Student: The target is protein DJ-1 homolog C (DJ1C) from Arabidopsis thaliana, possibly a single domain of it: KKVLVPIGYGTEEIEAVVLVDVLRRAGADVTVASVEQKLEVEGSSGTRLLADVLISKCADQVYDLVALPGGMPGAVRLRDCEILEKIMKRQAEDKRLYGAISMAPAITLLPWGLLTRKRTTGHPAFFGKLPTFWAVKTNIQISGELTTSRGPGTSFQFALSLAEQLF

The starting binder is an antibody Fv: VH: EVQLVQSGAEVKKPGASVKVSCKASGYTFTDYYIHWVRQAPGQGLEWIGGINPDSGYTTYRRKFQGRVTMTADTSTSTVYMELSSLRSEDTAVYYCAREGYEGMDVWGQGTLVTVSS VL: DVQVTQSPSSLSASVGDRVTITCRSSQSLVYSEGNTYLSWYLHKPGKAPQLLIYEVSNRFSGVPDRFSGSGSGTDFTLTISSLQPEDFATYYCMQSTYFPYTFGQGTKVEIK

Predicted starting complex, target first:
Amino acid sequence: KKVLVPIGYGTEEIEAVVLVDVLRRAGADVTVASVEQKLEVEGSSGTRLLADVLISKCADQVYDLVALPGGMPGAVRLRDCEILEKIMKRQAEDKRLYGAISMAPAITLLPWGLLTRKRTTGHPAFFGKLPTFWAVKTNIQISGELTTSRGPGTSFQFALSLAEQLF
Amino acid sequence: EVQLVQSGAEVKKPGASVKVSCKASGYTFTDYYIHWVRQAPGQGLEWIGGINPDSGYTTYRRKFQGRVTMTADTSTSTVYMELSSLRSEDTAVYYCAREGYEGMDVWGQGTLVTVSS
Amino acid sequence: DVQVTQSPSSLSASVGDRVTITCRSSQSLVYSEGNTYLSWYLHKPGKAPQLLIYEVSNRFSGVPDRFSGSGSGTDFTLTISSLQPEDFATYYCMQSTYFPYTFGQGTKVEIK
């Protein structure tokens, strides 16, 4: 099972590292991809993270899961990455799994149009930006191929839910 | 087993109100939206409105705005639809249906509401 | 509001016939360059409606493969490839891209 976890400047470290660690322990082939110009990026709390590859190397790959960490400005960096946008739209179009935690649902997925009629949760500070009728306050929300979660405190639940869906 | 079970048939006079219940079981109540759809004799299906049981947010078809109220009671996993100022053209079978990702996949058995003088 | 119009309003057919029902919306049902929320329901007298097809062409769980959906934008079709005795019913399309959700007026399929 192949998994993509993109990161960028200001990615939330807990959310990213928990995703990678839990999924690798579950037996997934996890690729950490930088959306920046170099492999080393600084997370939202100042931790330096080293990606496996640049996102440009992922453009033509097929993933069983793409999981987005949050963080500010991390979620914005992911949103503004055209290569990642194309990967995610293809993921959704092919009904393959994708996930987003914390700020990523509202900041990253919503502008890409990937929350249409999806029951969605997200970071409390950004909950009001989610579609009102479809927004929910659960810690984990599965809506078809999309899984969303609230923040660093739900990172393990989020990653475990994704691992269960993969295997 | 996933089920929606509705309250029994009602006979009402013009001007009265009716409150129909829809009790959900077999799934997590707040994970699915509930809609109400009616069918008058000889007519097609008509969407009335819907409720998000998690937030309590509602949306109603304009022709029912001001006459319909939908509420959810999470402690009993029950949605209610109240329709006021009843008229003879409100005579219909009223259905509740849950909506998930794939659409309205589970429906209640229907509740006949008859409005006659 | 988005109007959806079905054609025909009724038809008579025999077991084994190929049946085609069309649904046309007053505007595109494609939401944000993404999914198209057009679904088909089957309704028999005295029973609740049953979901057949969601998002234009996806069969709901348990629906026989003789049912298929197609179309895009504003024009949609439900096809029953070989009509069976249990298929005599009224069929509705419904758009759920925009509130208010709207049903077509229905197509009654009767035994010839």

What site are we looking at?

Tutor: A surface of helices, loops and strands, mixing charged and aromatic side chains. All structures and effects on binding here are computed from modelled interfaces, not measured. Numbering is sequential along each chain; binder residues carry VH or VL, and unlabelled residues are the target's.

Student: The starting design has no reliable pose. With VH p.Gly100Tyr and VL p.Tyr31Asp, p.Asn35Asp and p.Thr97Ile, does it bind more tightly?

Tutor: Yes, far more tightly by prediction, so this mutant becomes the parent, the best design so far. VL Asp35 forms a salt bridge with Lys95, VL Ile97 rests on Thr116, and VL Asp31 grazes Thr116 and Lys118. VH Tyr100 has no stable contact. Acids plausibly suit this basic patch, but no single change can take the credit.

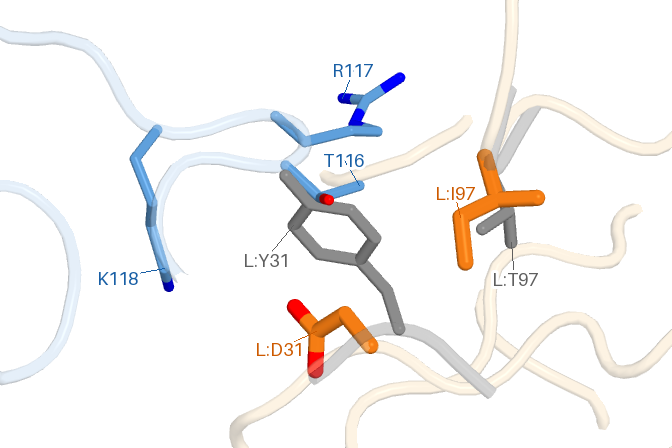
VL p.Tyr31Asp and p.Thr97Ile near Thr116, Arg117 and Lys118, with the old binder overlaid on the new pose, old side chains gray, new ones orange and target residues blue. Here and below, any dashes link polar atoms that lie close in one sampled model; some don't hold up in repeat predictions, and the text doesn't count them.

Student: VL Asp31 grazes Thr116 and Lys118, and VL Tyr101 hydrogen-bonds to Arg117. Would VL p.Asp31Tyr with p.Tyr101Gln be a step backward?

Tutor: Yes, predicted binding worsens greatly, and no reliable pose remains. Losing the Arg117 bond or the negative charge could be responsible.

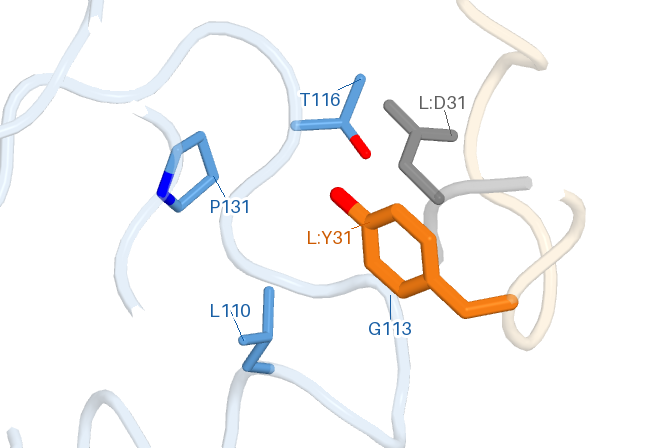
VL p.Asp31Tyr, overlaid on the new pose, with Gly113, Thr116 and Pro131.

Student: VH Tyr101 has no stable contact, while VL Ser32 touches Leu114 and bonds with Glu93, backbone to backbone. How do VH p.Tyr101Pro and VL p.Ser32Asn affect the favourability of binding?

Tutor: It is predicted to go down. VH Pro101 brushes Arg117, and VL Asn32 bonds to the Trp112 and Gly113 backbones. Neighbouring VL Glu33 loses contact with Lys95 and Tyr98, which may outweigh those gains.

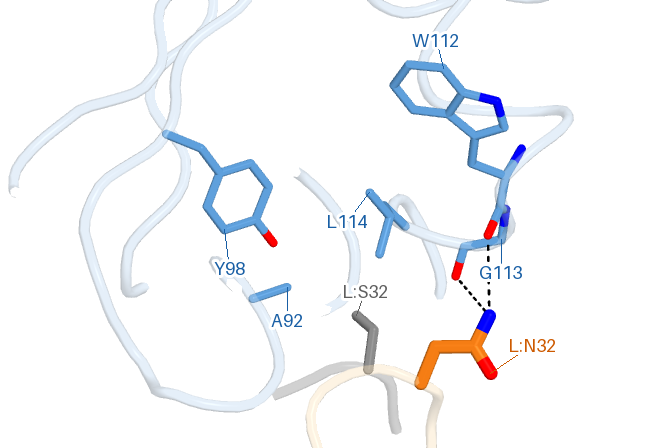
VL p.Ser32Asn with Trp112, Gly113 and Leu114.

Student: VH Ser55 grazes Ala135, VH Thr59 touches Phe133, and VH Glu99 forms a salt bridge with Arg117. Does a mutant with VH p.Ser55Thr, p.Thr59Val and p.Glu99Asp lose affinity?

Tutor: No, predicted affinity is about the same, and the parent stays. VH Thr55 meets Phe127 and Lys137, while VH Val59 and VH Asp99 keep the old contacts, probably because the chemistry changes little.

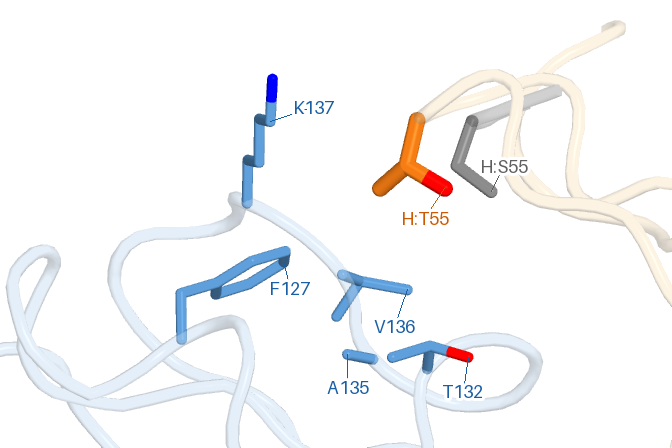
VH p.Ser55Thr with Phe127, Ala135 and Lys137.

Student: VH Ser55 grazes Ala135, and the VL Ser96 backbone bonds to Arg117. Does VH p.Ser55Thr with VL p.Ser96Tyr tighten binding?

Tutor: Yes, modelled binding is tighter, and both changes carry forward. VH Thr55 lightly touches Thr132, Ala135 and Val136. VL Tyr96 keeps the backbone bond and also lies against Arg117. Aromatic rings suit arginine's flat charged group, which may explain the gain, though that change is not tested alone.

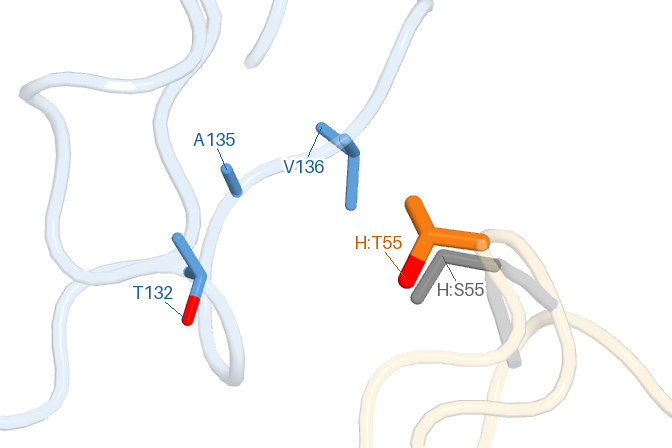
VH p.Ser55Thr with Thr132, Ala135 and Val136.

Student: In this parent VL Ser32 rests on Leu114. Would VL p.Ser32Asn alone be a step backward?

Tutor: Yes, predicted binding worsens. The asparagine bonds to the Trp112 backbone and touches Gly113, but VL Glu33 loses contacts with Lys95, Tyr98 and Lys118. The larger side chain seems to unsettle its neighbour.

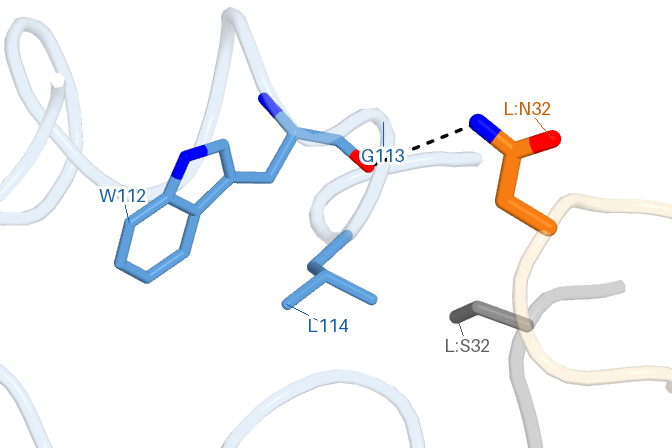
VL p.Ser32Asn beside Trp112, Gly113 and Leu114.

Student: The VH Asp31 backbone bonds to Arg119, and VL Tyr37 lies against Arg117. VL Glu33 touches Ala92, bonds to Lys95 and Tyr98, and pairs with Lys118, though near the like-charged Glu145. How do VH p.Asp31Tyr and VL p.Glu33Leu and p.Tyr37Glu affect favourability?

Tutor: Computed favourability falls. VH Tyr31 keeps the backbone bond and touches Thr138, VL Glu37 gains a salt bridge with Arg117, and VL Leu33 meets Leu114, Thr116 and Lys118. Leucine cannot replace glutamate's polar bonds, which is one possible cause.

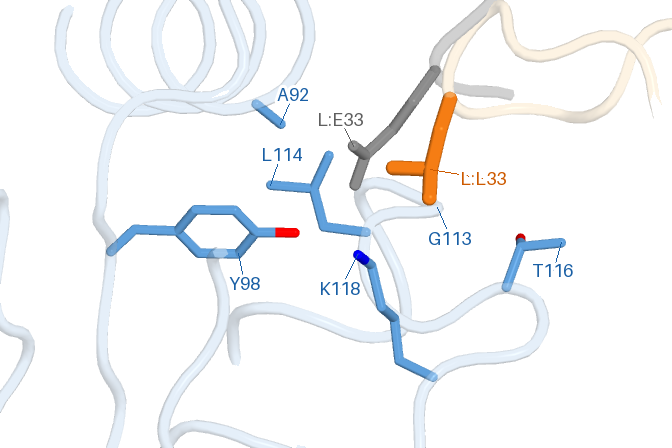
VL p.Glu33Leu, overlaid on the new pose, with Leu114, Thr116 and Lys118.

Student: VH Tyr57 touches Thr132, VH Thr59 touches Phe133, and VL Ser32 touches Leu114. Do VH p.Tyr57Asn and p.Thr59Val with VL p.Ser32Asn cost affinity?

Tutor: Yes, predicted affinity is lost. Those contacts persist, and the asparagines add bonds to the backbones of Thr132, Trp112 and Gly113. However, VL Glu33 again loses contacts with Lys95 and Lys118, which suggests VL Asn32 is the burden.

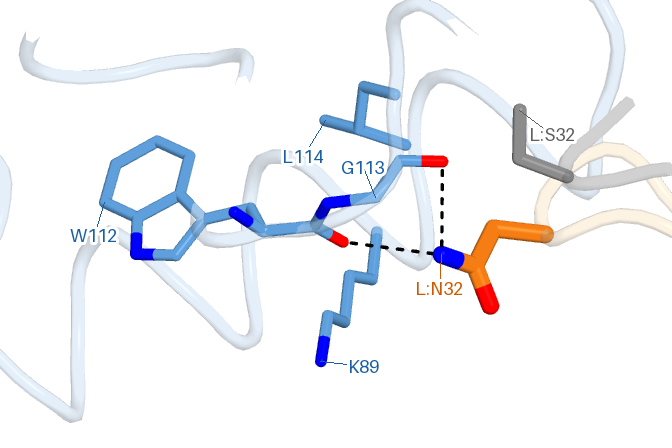
VL p.Ser32Asn with Lys89, Trp112, Gly113 and Leu114.

Student: VH Thr59 sits on Phe133, and VL Glu33 holds Lys95, Tyr98 and Lys118. Does a mutant with VH p.Thr59Val and VL p.Glu33Ser bind more tightly?

Tutor: No, predicted binding is slightly weaker. The valine keeps Phe133, but the serine touches only Ala92. New contacts from VH Tyr100 and VH Tyr101 may partly offset the lost bonds.

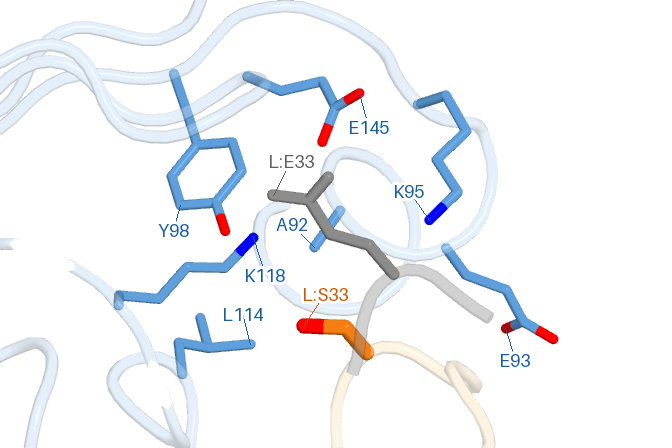
VL p.Glu33Ser with Ala92, Lys95, Tyr98 and Lys118.

Student: VH Tyr57 leans on Thr132. Would VH p.Tyr57Asn by itself be a step backward?

Tutor: No, it is a predicted step forward and gives the new parent. VH Asn57 still touches Thr132 and also bonds to its backbone, so a compact amide apparently fits better than the ring. Its companions in the earlier mutant probably masked this benefit.

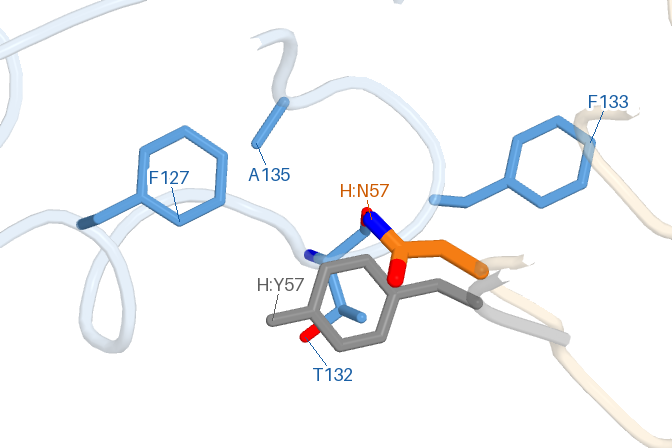
VH p.Tyr57Asn with Phe127, Thr132 and Phe133.

Student: VH Met104 makes no lasting target contact. How does VH p.Met104Phe affect favourability?

Tutor: It goes down in the prediction. The phenylalanine has no lasting contact either, yet VH Asn57 loses its Thr132 bond and VH Tyr100 its Arg117 bond. The rigid ring may shift the binding loops indirectly.

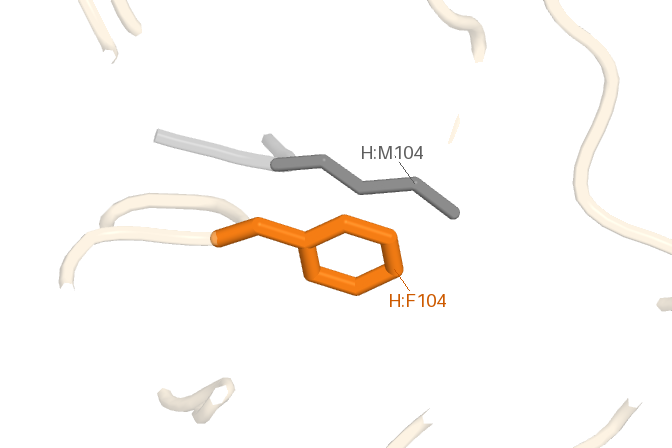
VH p.Met104Phe, with no target residue close enough to draw.

Student: VH Glu99 pairs with Arg117, and VL Ser32 contacts Glu93 and Leu114. Does a mutant with VH p.Glu99Asp and VL p.Ser32Asn lose affinity?

Tutor: Yes, computed affinity drops. The salt bridge survives, and VL Asn32 reaches Trp112 and Gly113. VL Glu33 once more gives up contacts with Lys95, Tyr98 and Lys118, the likely cost.

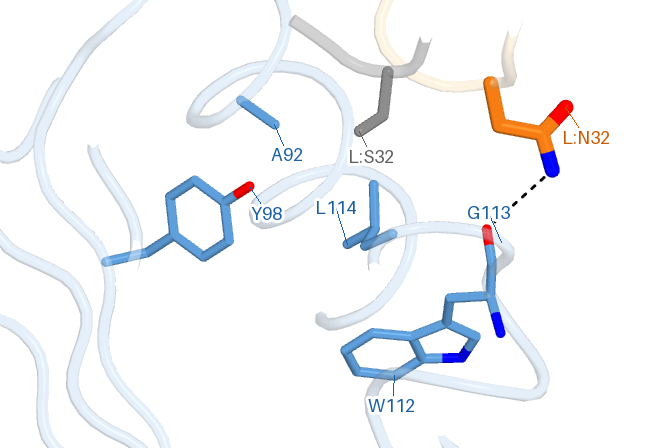
VL p.Ser32Asn with Tyr98, Trp112 and Gly113.

Student: VH Tyr101 now bonds to Ser143, VL Ser32 contacts Glu93 and Leu114, and VL Glu33 contacts Ala92, Lys95, Tyr98, Lys118 and Glu145. Do VH p.Tyr101Pro and VL p.Ser32Asn and p.Glu33Thr tighten binding?

Tutor: Yes, slightly, by prediction, and all three enter the parent. The VH Pro101 backbone bonds to Arg117, VL Asn32 bonds to the Trp112 backbone and touches Gly113, and VL Thr33 nestles against Ala92 and Leu114. The asparagine may be easier to accommodate beside a short threonine than a long glutamate, though this mutant does not separate the contributions.

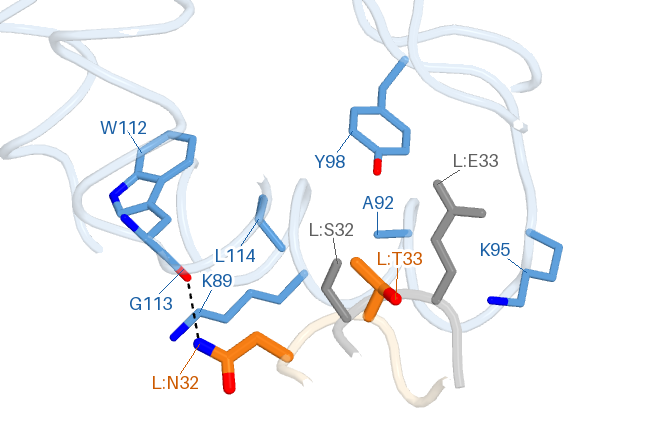
VL p.Glu33Thr and p.Ser32Asn with Ala92, Trp112, Gly113 and Leu114.

Student: The VH Thr30 backbone bonds to Arg119, and VH Glu99 pairs with Arg117. Would VH p.Thr30Asp with p.Glu99Asp be a step backward?

Tutor: No, the prediction is more like standing still, so the parent stays. Both interactions persist, presumably because one uses the backbone and the other keeps its charge.

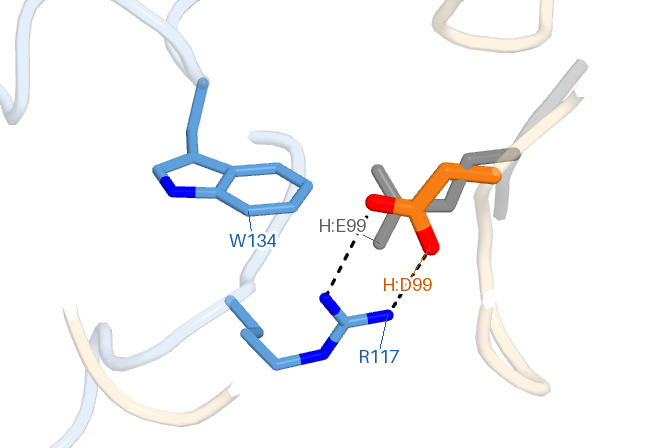
VH p.Glu99Asp with Arg117 and Trp134.

Student: With VH Glu99 on Arg117 and VH Met104 lacking a stable contact, how do VH p.Glu99Asp and p.Met104Phe together affect favourability?

Tutor: Predicted favourability is essentially unaffected, and neither is kept. The aspartate holds Arg117, and the phenylalanine finds no target partner. The contacts do not explain why the ring is tolerated this time.

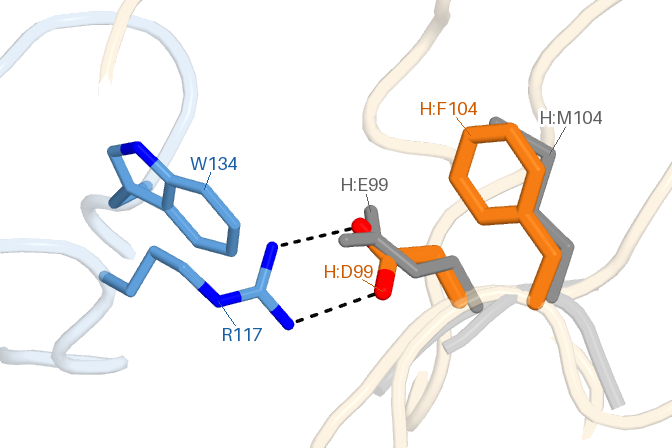
VH p.Glu99Asp and p.Met104Phe with Arg117 and Trp134.

Student: VL Asn32 contacts Trp112 and Gly113, and VL Tyr101 bonds to Arg117. Do VL p.Asn32Ala and p.Tyr101Val cost affinity?

Tutor: Yes, the predicted loss is large. VL Ala32 keeps only Gly113, VL Val101 has no stable contact, and VH Tyr33 and VH Tyr100 lose bonds to Arg119 and Arg117 respectively. Both mutants replacing VL Tyr101 fare far worse, suggesting it is an anchor, although neither isolates it.

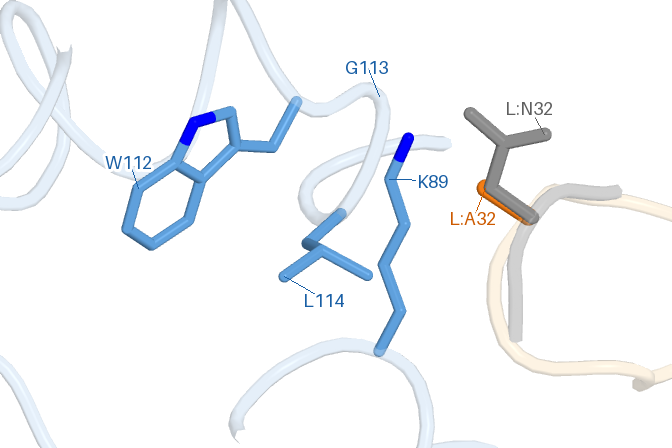
VL p.Asn32Ala with Trp112, Gly113 and Leu114.

Student: VH Glu99 has its salt bridge with Arg117. Does VH p.Glu99Asp alone tighten binding?

Tutor: No, modelled binding is essentially unchanged, and the parent stays. The shorter acid still reaches Arg117. A new salt bridge from VH Asp31 to Arg119 may balance bonds lost by VH Asn57 and VH Tyr100.

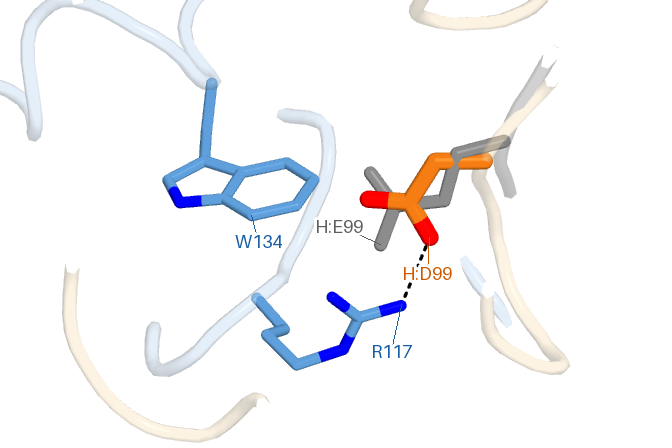
VH p.Glu99Asp beside Arg117 and Trp134.

Student: Which design is best overall?

Tutor: The one carrying VH p.Ser55Thr, p.Tyr57Asn, p.Gly100Tyr and p.Tyr101Pro, with VL p.Tyr31Asp, p.Ser32Asn, p.Glu33Thr, p.Asn35Asp, p.Ser96Tyr and p.Thr97Ile. It has a confidently modelled interface and is predicted to bind far better than the start: VH: EVQLVQSGAEVKKPGASVKVSCKASGYTFTDYYIHWVRQAPGQGLEWIGGINPDTGNTTYRRKFQGRVTMTADTSTSTVYMELSSLRSEDTAVYYCAREYPEGMDVWGQGTLVTVSS VL: DVQVTQSPSSLSASVGDRVTITCRSSQSLVDNTGDTYLSWYLHKPGKAPQLLIYEVSNRFSGVPDRFSGSGSGTDFTLTISSLQPEDFATYYCMQYIYFPYTFGQGTKVEIK

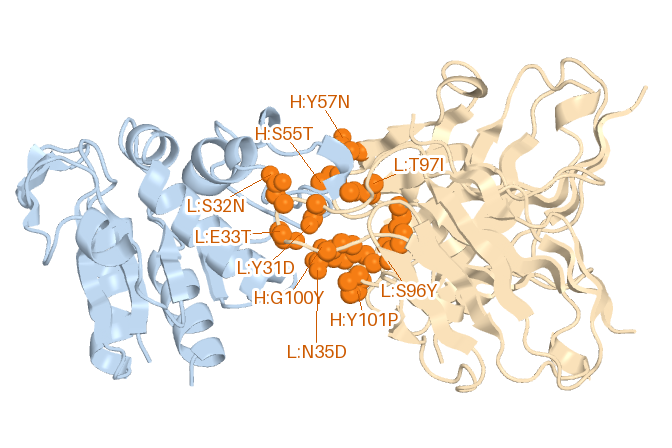
The final complex, with the target pale blue, the binder pale orange and side chains that differ from the start as orange spheres.

Student: So what does this target want from a binder?

Tutor: The predictions favour surrounding Arg117 with an acid of either length at VH 99 and tyrosines at VL 37, VL 96, VL 101 and VH 100. In the best design, VH Tyr100 also reaches Arg119, Trp134 and Ser143, while the rings of VH Tyr33 and VL Phe99 cover Phe133 and Trp134. They also favour an acid at VL 35 facing Lys95, and an asparagine at VH 57 for the Thr132 backbone.

They argue against replacing VL Tyr101 and against putting VL Asn32 beside VL Glu33; that asparagine comes out ahead only alongside VL Thr33 and VH Pro101. Phenylalanine at VH 104 offers no predicted gain and can cost binding. Judge each new hydrogen bond by what its neighbours give up.